The target is a transcriptional regulator from Porphyromonas, a predicted component of a viral defense system, possibly represented here by a single domain.

Target sequence: MVYGTFIESVLAEGRLTFSREELISRGVSPELVKRTISRYTQLGKLYSIRQGFYAIVTPEFSTQNRVPEVLFIDDLMKYLHTPYYVSLLSAAALHGAGHQQPMSFFVTQSGTKIRNIETGKHLIDFTLSQHWESESVMTLKTRTGYIQVSTPEATIFDLVISQKKIGLGRSIEVIQELTDIIQKSKMRSLVRFYPVAIRQRVGYILDFIGVDSTIIESSLKSEILHKVPFSLSKPRVGTADEKWKVIMNETITTDIL

Starting nanobody, numbered sequentially along the chain: QVQLVESGGGLVQAGGSLRLSCTASGRTSSIERMAWFRQAPGKEREFLATVFWDDGDTYYMDSVKGRFTISRDKGKNTVYLQMDSLKPEDTAVYYCTAGVYETGFKLYWGQGTQVTVSS

Computed backbone of the complex, before any changes:
Amino acid sequence: MVYGTFIESVLAEGRLTFSREELISRGVSPELVKRTISRYTQLGKLYSIRQGFYAIVTPEFSTQNRVPEVLFIDDLMKYLHTPYYVSLLSAAALHGAGHQQPMSFFVTQSGTKIRNIETGKHLIDFTLSQHWESESVMTLKTRTGYIQVSTPEATIFDLVISQKKIGLGRSIEVIQELTDIIQKSKMRSLVRFYPVAIRQRVGYILDFIGVDSTIIESSLKSEILHKVPFSLSKPRVGTADEKWKVIMNETITTDIL
Amino acid sequence: QVQLVESGGGLVQAGGSLRLSCTASGRTSSIERMAWFRQAPGKEREFLATVFWDDGDTYYMDSVKGRFTISRDKGKNTVYLQMDSLKPEDTAVYYCTAGVYETGFKLYWGQGTQVTVSS
């Protein structure tokens, strides 16, 4: 059968996902593709991640009926023709940081905004970014190939930038764990690509958690620092830290540290 | 095979309003989302907003949030960009895009429409 041979070829490539178009390219009519997808979905042999893109449920995943996002995210984003990197709490988890698995799988994308994937099996949260430096992203090997992931250093900055989405307290908790694995040379090369306000907030966080902030501080020596709020979710009211000019408009809870 | 034609551009004074339209033709039943970009002279193309075709949900960049409104009319295969409180820095060529399922996922672009905001 054409479907069985097709599935074997996808698995032989080390992939766990395929698109509707790949099946049509084998000379199968759109109507037959639709019926075939429907039948094997009812049998629990595959499921839809999004319109036109399907996961293959191999015996390894048959109990949970779910393929982990890291095993298909690169294939999905190639299907969507959209540059990306795994980011925020998901990138932190891939670097071994964070106490709990995030409920959503976080992806930063370029181009036009992609709709978040919200199904019974997957919560994939897309953040649109118009630009990022190649030094902010690294390749990680998985069983199904390679994925793009923010470096530990870039993840620290991204968590501060996206504090409204993640929560400031949660961001600081994860940053503390990420500081155990950052490389000073990479931090030094990366820091100047971030806005002054973001560097001020990161520097303040590093001092708060007792981590060497010298690289951040040195990047700011030639800059004029304006007062900036620590929390983006609160009014710009409160005492400003003298060193970083960060307005202390949110109290960090002791449960995080 | 989707063609996109923008209209509604022109000259407007600062503080004024314009409404851009973009009509899709061809194989429009497979549109997933439509979006607006702009490109000012000498600058990179800038994403502005997306509308999702099935339910009309929207996403905006902070630079235009609150001033620009994206919407769609499925019956006319048309996306709109209502631009209010226009500033001279909004002067640009505005491009419509459509994300479409055909043989694979594809992003189509219109020819663009000029918006000029005088001070």

All structures were computed, and the binding outcomes are predictions drawn from them rather than measurements.

The first mutant carried G104L in the nanobody's CDR3. Benchmarked against its parent, the starting design, it ranked far lower for predicted binding. G104 had hydrogen-bonded through its backbone to the target's E21, whereas the mutant could not be placed reliably on the target. Glycine takes little room and allows unusual backbone angles, and leucine may have sacrificed either advantage.

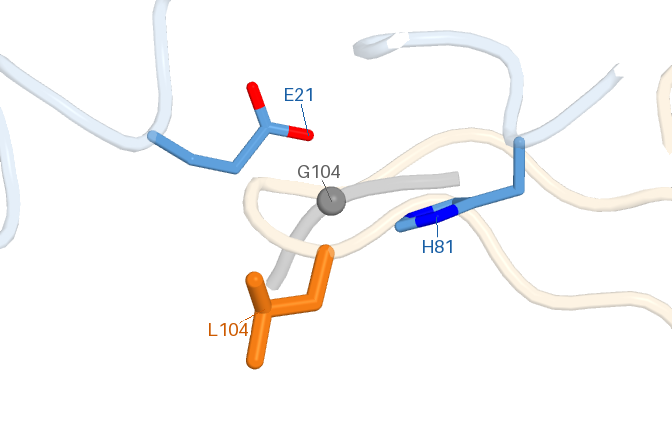
G104L overlaid on the parent's pose near the target's E21 and H81, with the old residue gray, the new one orange and target residues blue. Throughout, dashed lines are the polar contacts of just the one model drawn; some don't hold up in repeat predictions, and the text doesn't count them.

Y59S, in CDR2, was a probable impairment in the model. The tyrosine had rested against the target's K113 and L128, and with serine no dependable pose emerged. Serine keeps a hydroxyl but lacks the ring, which likely supplied a useful surface for the leucine and the lysine's hydrocarbon stem.

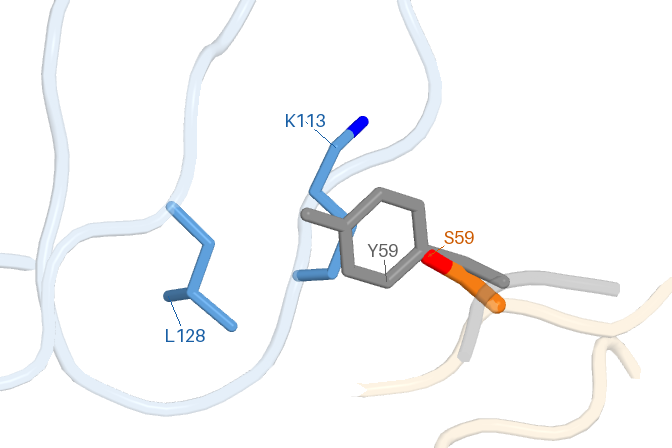
Y59S beside the target's K113 and L128.

The double mutant F52Y and F105Y showed better predicted binding and became the parent. In CDR2, F52 had lain against the target's I114 and R115; Y52 stayed against R115 and hydrogen-bonded to its backbone. In CDR3, Y105 kept the phenylalanine's contact with target L80 and its backbone hydrogen bond to H81, while also reaching Y79. The nanobody's L107 came to rest on H81 as well. Tyrosine preserves the ring and adds a polar tip, which plausibly suits these partly polar surfaces, but neither substitution could be credited separately.

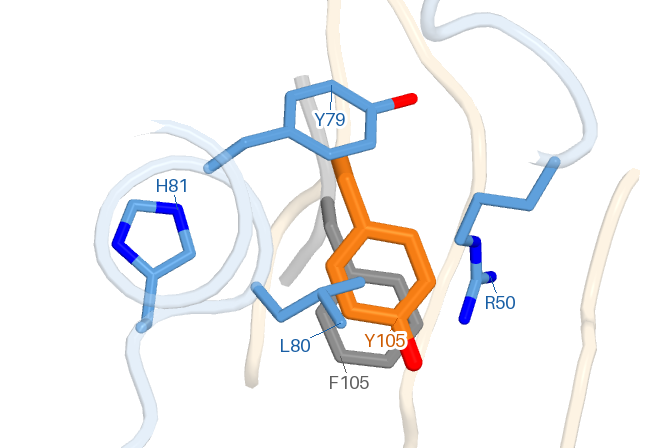
F105Y among the target's R50, Y79, L80 and H81.

Set against this new parent, the CDR2 mutant D55E ranked far lower for predicted binding. D55 had formed a salt bridge with the target's R115, and the glutamate version had no trustworthy pose. Since the charge was conserved, the extra methylene may have misplaced the carboxylate or disturbed the loop.

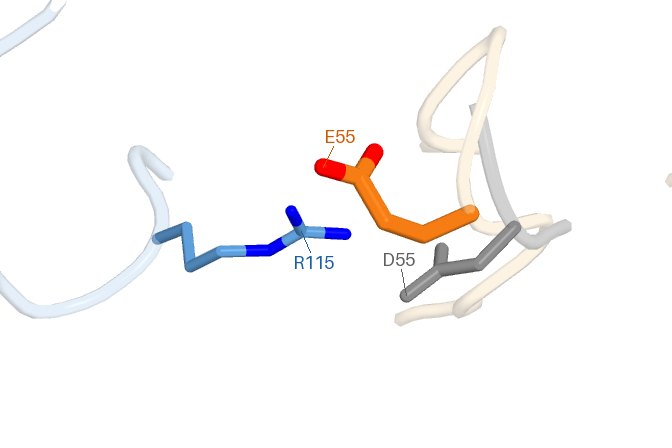
D55E overlaid on the parent's pose beside the target's R115.

G104K came out of the prediction as a probable large impairment. In this parent the glycine only grazed the target's E21. Lysine might in principle have paired with that acid, but the model found no convincing complex, again suggesting a need for glycine's small size or flexibility.

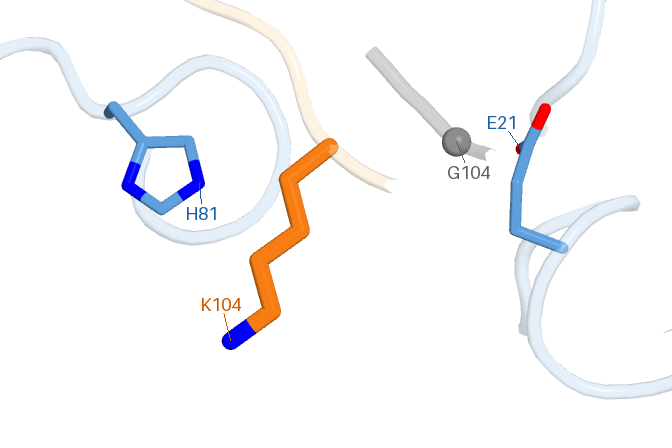
G104K near the target's E21 and H81.

The mutant combining Y59D and Y105R showed far poorer predicted binding. Y59 had leaned on the target's K113, while Y105 had covered Y79 and L80 and bonded through its backbone to H81. Charged groups replaced both rings, and no reliable pose remained. Lost aromatic packing was a plausible cause, though the damage could not be divided between the substitutions.

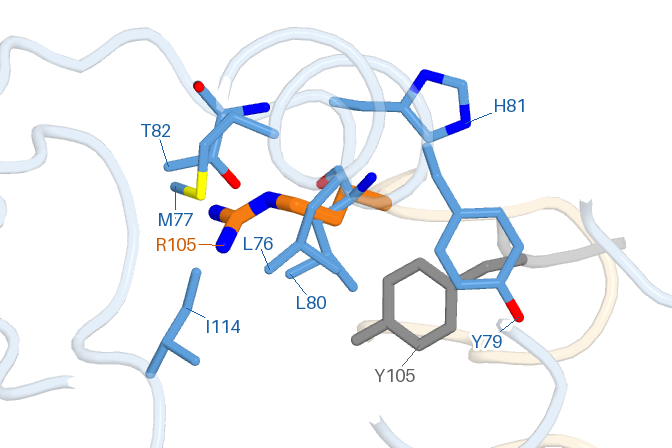
Y105R overlaid on the parent's pose among the target's L76, M77, Y79, L80, H81, T82 and I114.

Compared with the parent, the CDR3 mutant L107V ranked far lower for predicted binding. Leucine had sat against the target's H81, and the valine mutant could not be docked with confidence. Valine may be too small to fill that space or support the loop, although this contact hardly explained so large a drop.

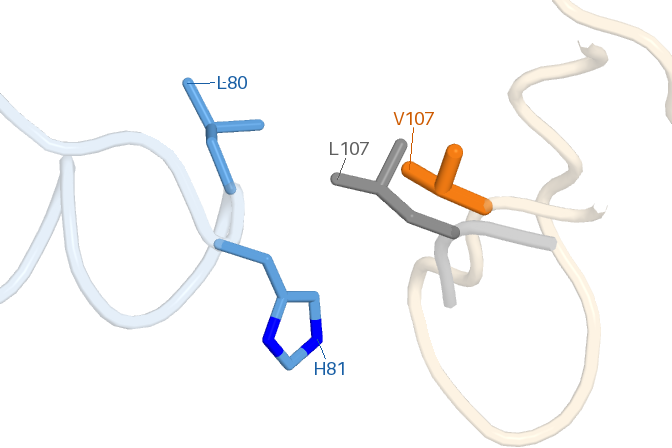
L107V beside the target's L80 and H81.

For Y52K, the computed verdict was a probable large impairment. The tyrosine had lain along the target's R115 and hydrogen-bonded to its backbone; with lysine, the pose was uncertain. The substitution removed a flat surface and brought a positive charge close to an arginine, and either change could have been costly.

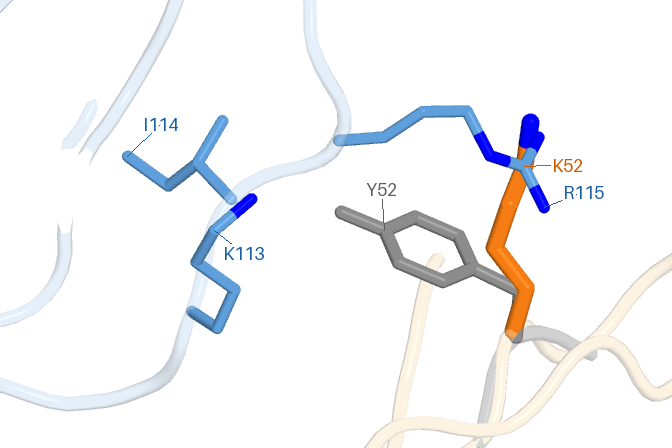
Y52K overlaid on the parent's pose near the target's K113, I114 and R115.

The G104R mutant showed far poorer predicted binding. The glycine's light touch on the target's E21 gave way to a complex that could not be modelled reliably. With leucine, lysine and arginine all faring badly, bulk or backbone geometry seemed a likelier explanation than charge.

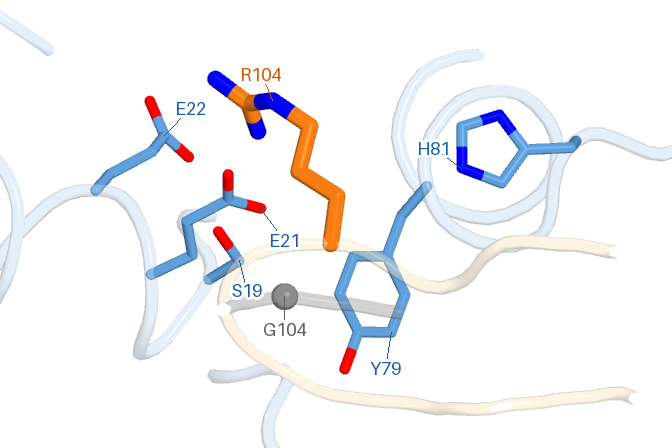
G104R overlaid on the parent's pose near the target's S19, E21, E22, Y79 and H81.

Measured against the parent in the model, the CDR3 mutant T103S ranked about equally for binding. Threonine and serine each just brushed the target's E21, so the methyl group apparently contributed little in this setting. The parent kept its threonine.

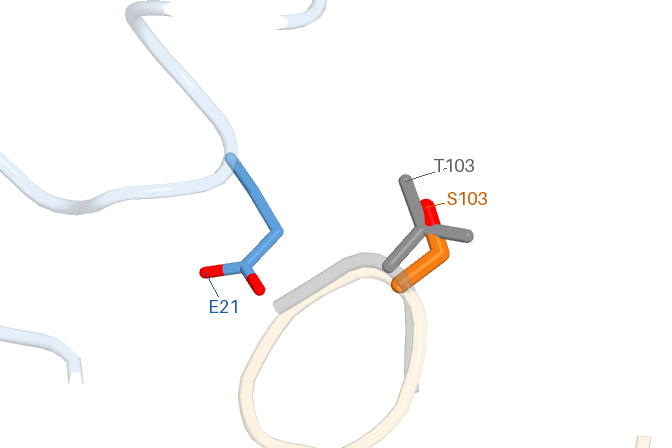
T103S beside the target's E21.

L107I was predicted to be a probable improvement, and it was carried forward. Where leucine had rested on the target's H81, isoleucine made only glancing contact with L80 and H81, so the contacts did not explain the gain. Taken with the valine result, it suggested that a side chain of leucine's size mattered here and that a different branching pattern could fit better.

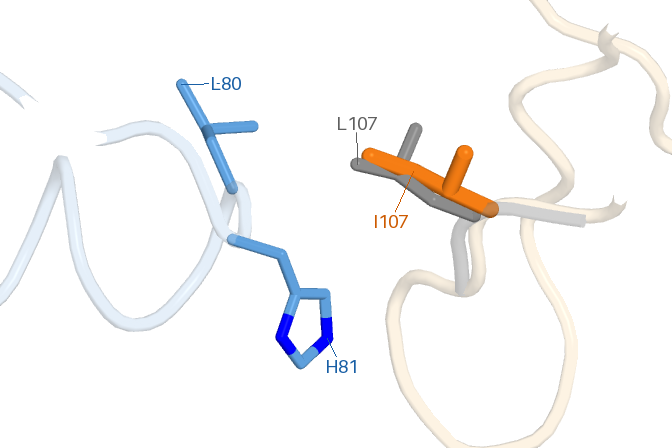
L107I beside the target's L80 and H81.

The CDR1 mutant R33L showed far better predicted binding and became the next parent. R33 had hydrogen-bonded to the target's T112, but it also sat close to the like charge of target R50. Leucine nestled against T112 without that charge, and relief of the repulsion probably outweighed the lost bond.

The surrounding interface shifted too. The nanobody's Y52 moved its hydrogen bond from the backbone of R115 to that of K113, Y101 gave up its bond to R50 and settled against G52, and T103 reached I24, while A35 lost touch with T112. Some of the gain may have come from this resettling.

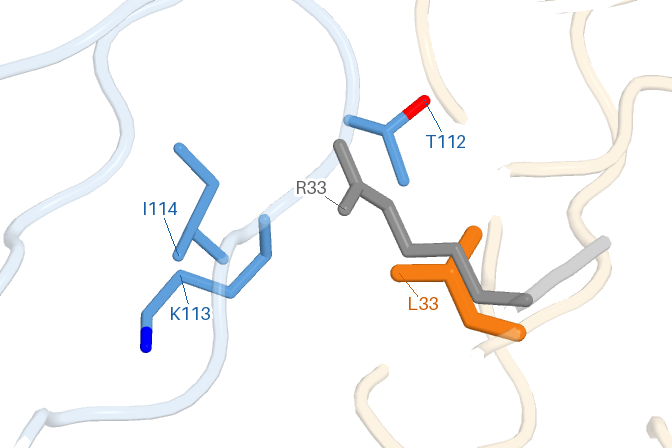
R33L beside the target's T112, K113 and I114.

Benchmarked against the updated parent, the mutant with E32Q and Y105L ranked far lower for predicted binding. E32, in CDR1, had formed a salt bridge with the target's R50, which neutral glutamine cannot reproduce. Leucine removed the ring that had covered target Y79 and L80. No credible pose was obtained, and this mutant alone could not show which loss mattered more.

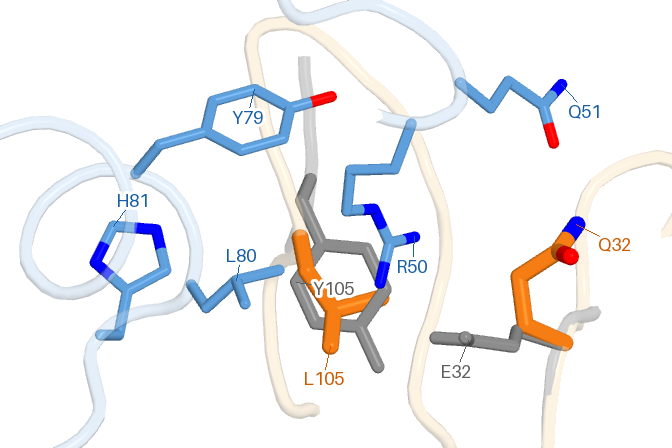
E32Q and Y105L overlaid on the parent's pose near the target's R50, Q51, Y79, L80 and H81.

D54E with D55P was, by prediction, a probable large impairment. Both CDR2 aspartates had formed salt bridges with the target's R115, and the mutant had no well-defined placement. One acid was lengthened and the other replaced by an uncharged residue that constrains the backbone. This agreed with the sensitivity seen for D55E, but left the effect of D54E itself unknown.

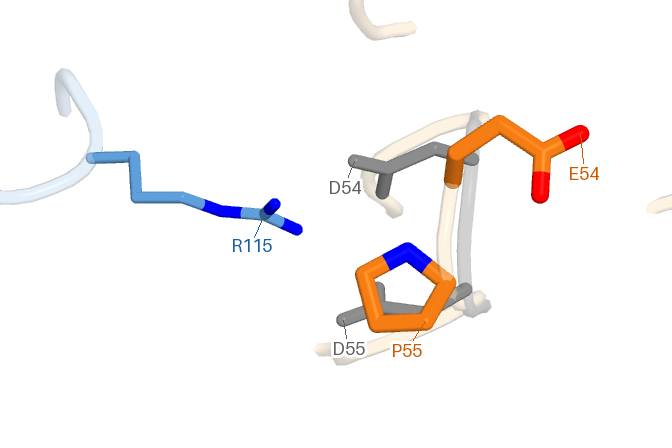
D54E and D55P overlaid on the parent's pose beside the target's R115.

Y105L on its own showed poorer predicted binding. Tyrosine had lain firmly against the target's Y79 and L80, with a backbone hydrogen bond to H81; leucine merely skimmed these residues and I114. The nanobody's M61 gained contact with L128 and T103 made a backbone hydrogen bond to H81, but T103 left I24 and K106 lost its salt bridge with E21. Hydrophobicity alone seemed insufficient without the broad ring. The drop was smaller than when E32Q was included, implying that the charge on E32 also contributed.

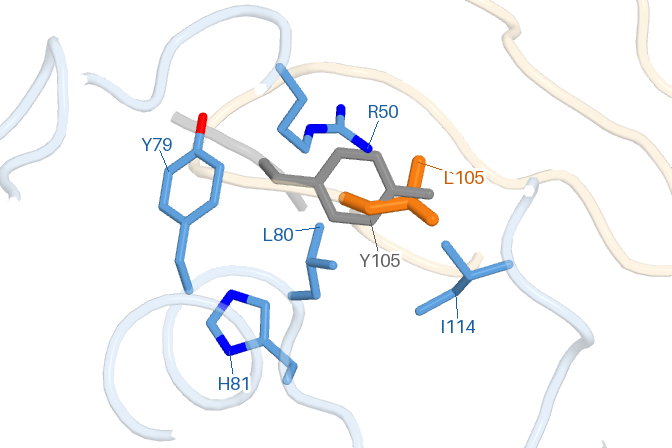
Y105L among the target's R50, Y79, L80, H81 and I114.

Relative to the parent, the CDR3 mutant with Y101W and G104L ranked far lower for predicted binding. Y101 had lain against the target's Q51 and G52. Tryptophan kept Q51, left G52, met R20 and hydrogen-bonded to Y79. L104 pressed on E21, which the glycine had only brushed along with Y79, and the salt bridge from the nanobody's K106 to E21 disappeared. The new contacts evidently did not compensate. G104L had already been damaging in the starting design and may have been so again, but the tryptophan was never tested separately.

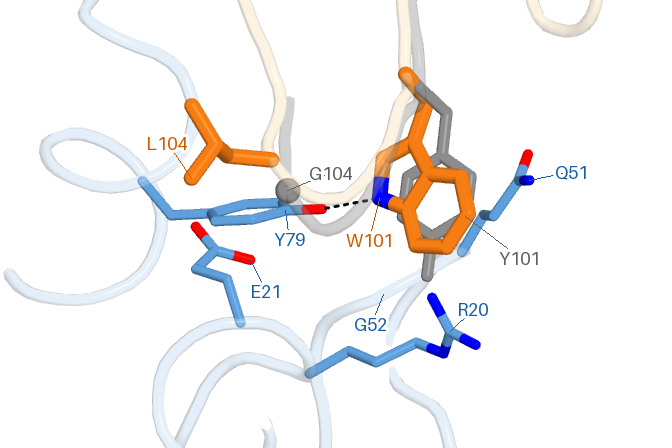
Y101W and G104L near the target's R20, E21, Q51, G52 and Y79.

The best design overall was the R33L mutant, which also carried F52Y, F105Y and L107I. It ranked far above the starting nanobody for predicted binding, and its interface was modelled with confidence.

Final sequence: QVQLVESGGGLVQAGGSLRLSCTASGRTSSIELMAWFRQAPGKEREFLATVYWDDGDTYYMDSVKGRFTISRDKGKNTVYLQMDSLKPEDTAVYYCTAGVYETGYKIYWGQGTQVTVSS

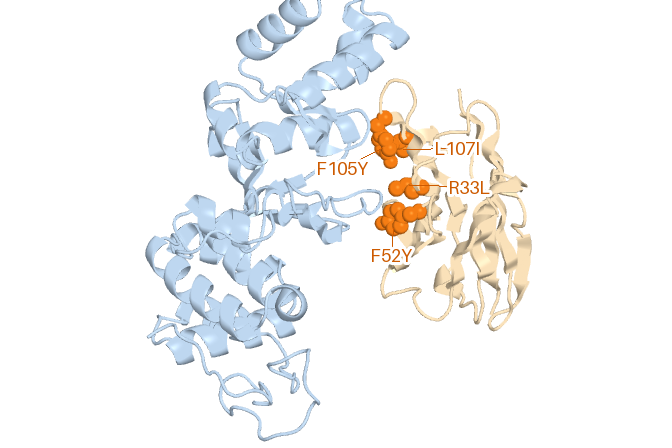
The whole final complex, with the target pale blue, the nanobody pale orange and the side chains that differ from the start as orange spheres.

The predictions favored acidic partners for the target's arginines: nanobody E32 opposite R50, and D54 and D55 opposite R115, with aspartate preferred over glutamate at 55. At position 33, near R50 and T112, they strongly favored leucine over positively charged arginine. They also favored aromatic rings, with nanobody Y52 along R115, Y59 against K113 and L128, and Y105 over Y79 and L80. Next to target H81, isoleucine was the best residue tried at 107. Near target E21, glycine was preferred at 104, while 103 accepted threonine or serine.

The modelled interface also relied on contacts that were never varied alone: framework F37 and F47 around the target's T112, Y101 against Q51 and G52, and K106 paired with E21. The changes to avoid, on these predictions, were a bulky residue at 104, valine at 107, lysine at 52, loss of the ring at 59 or 105, and disturbance of the acids facing R50 and R115.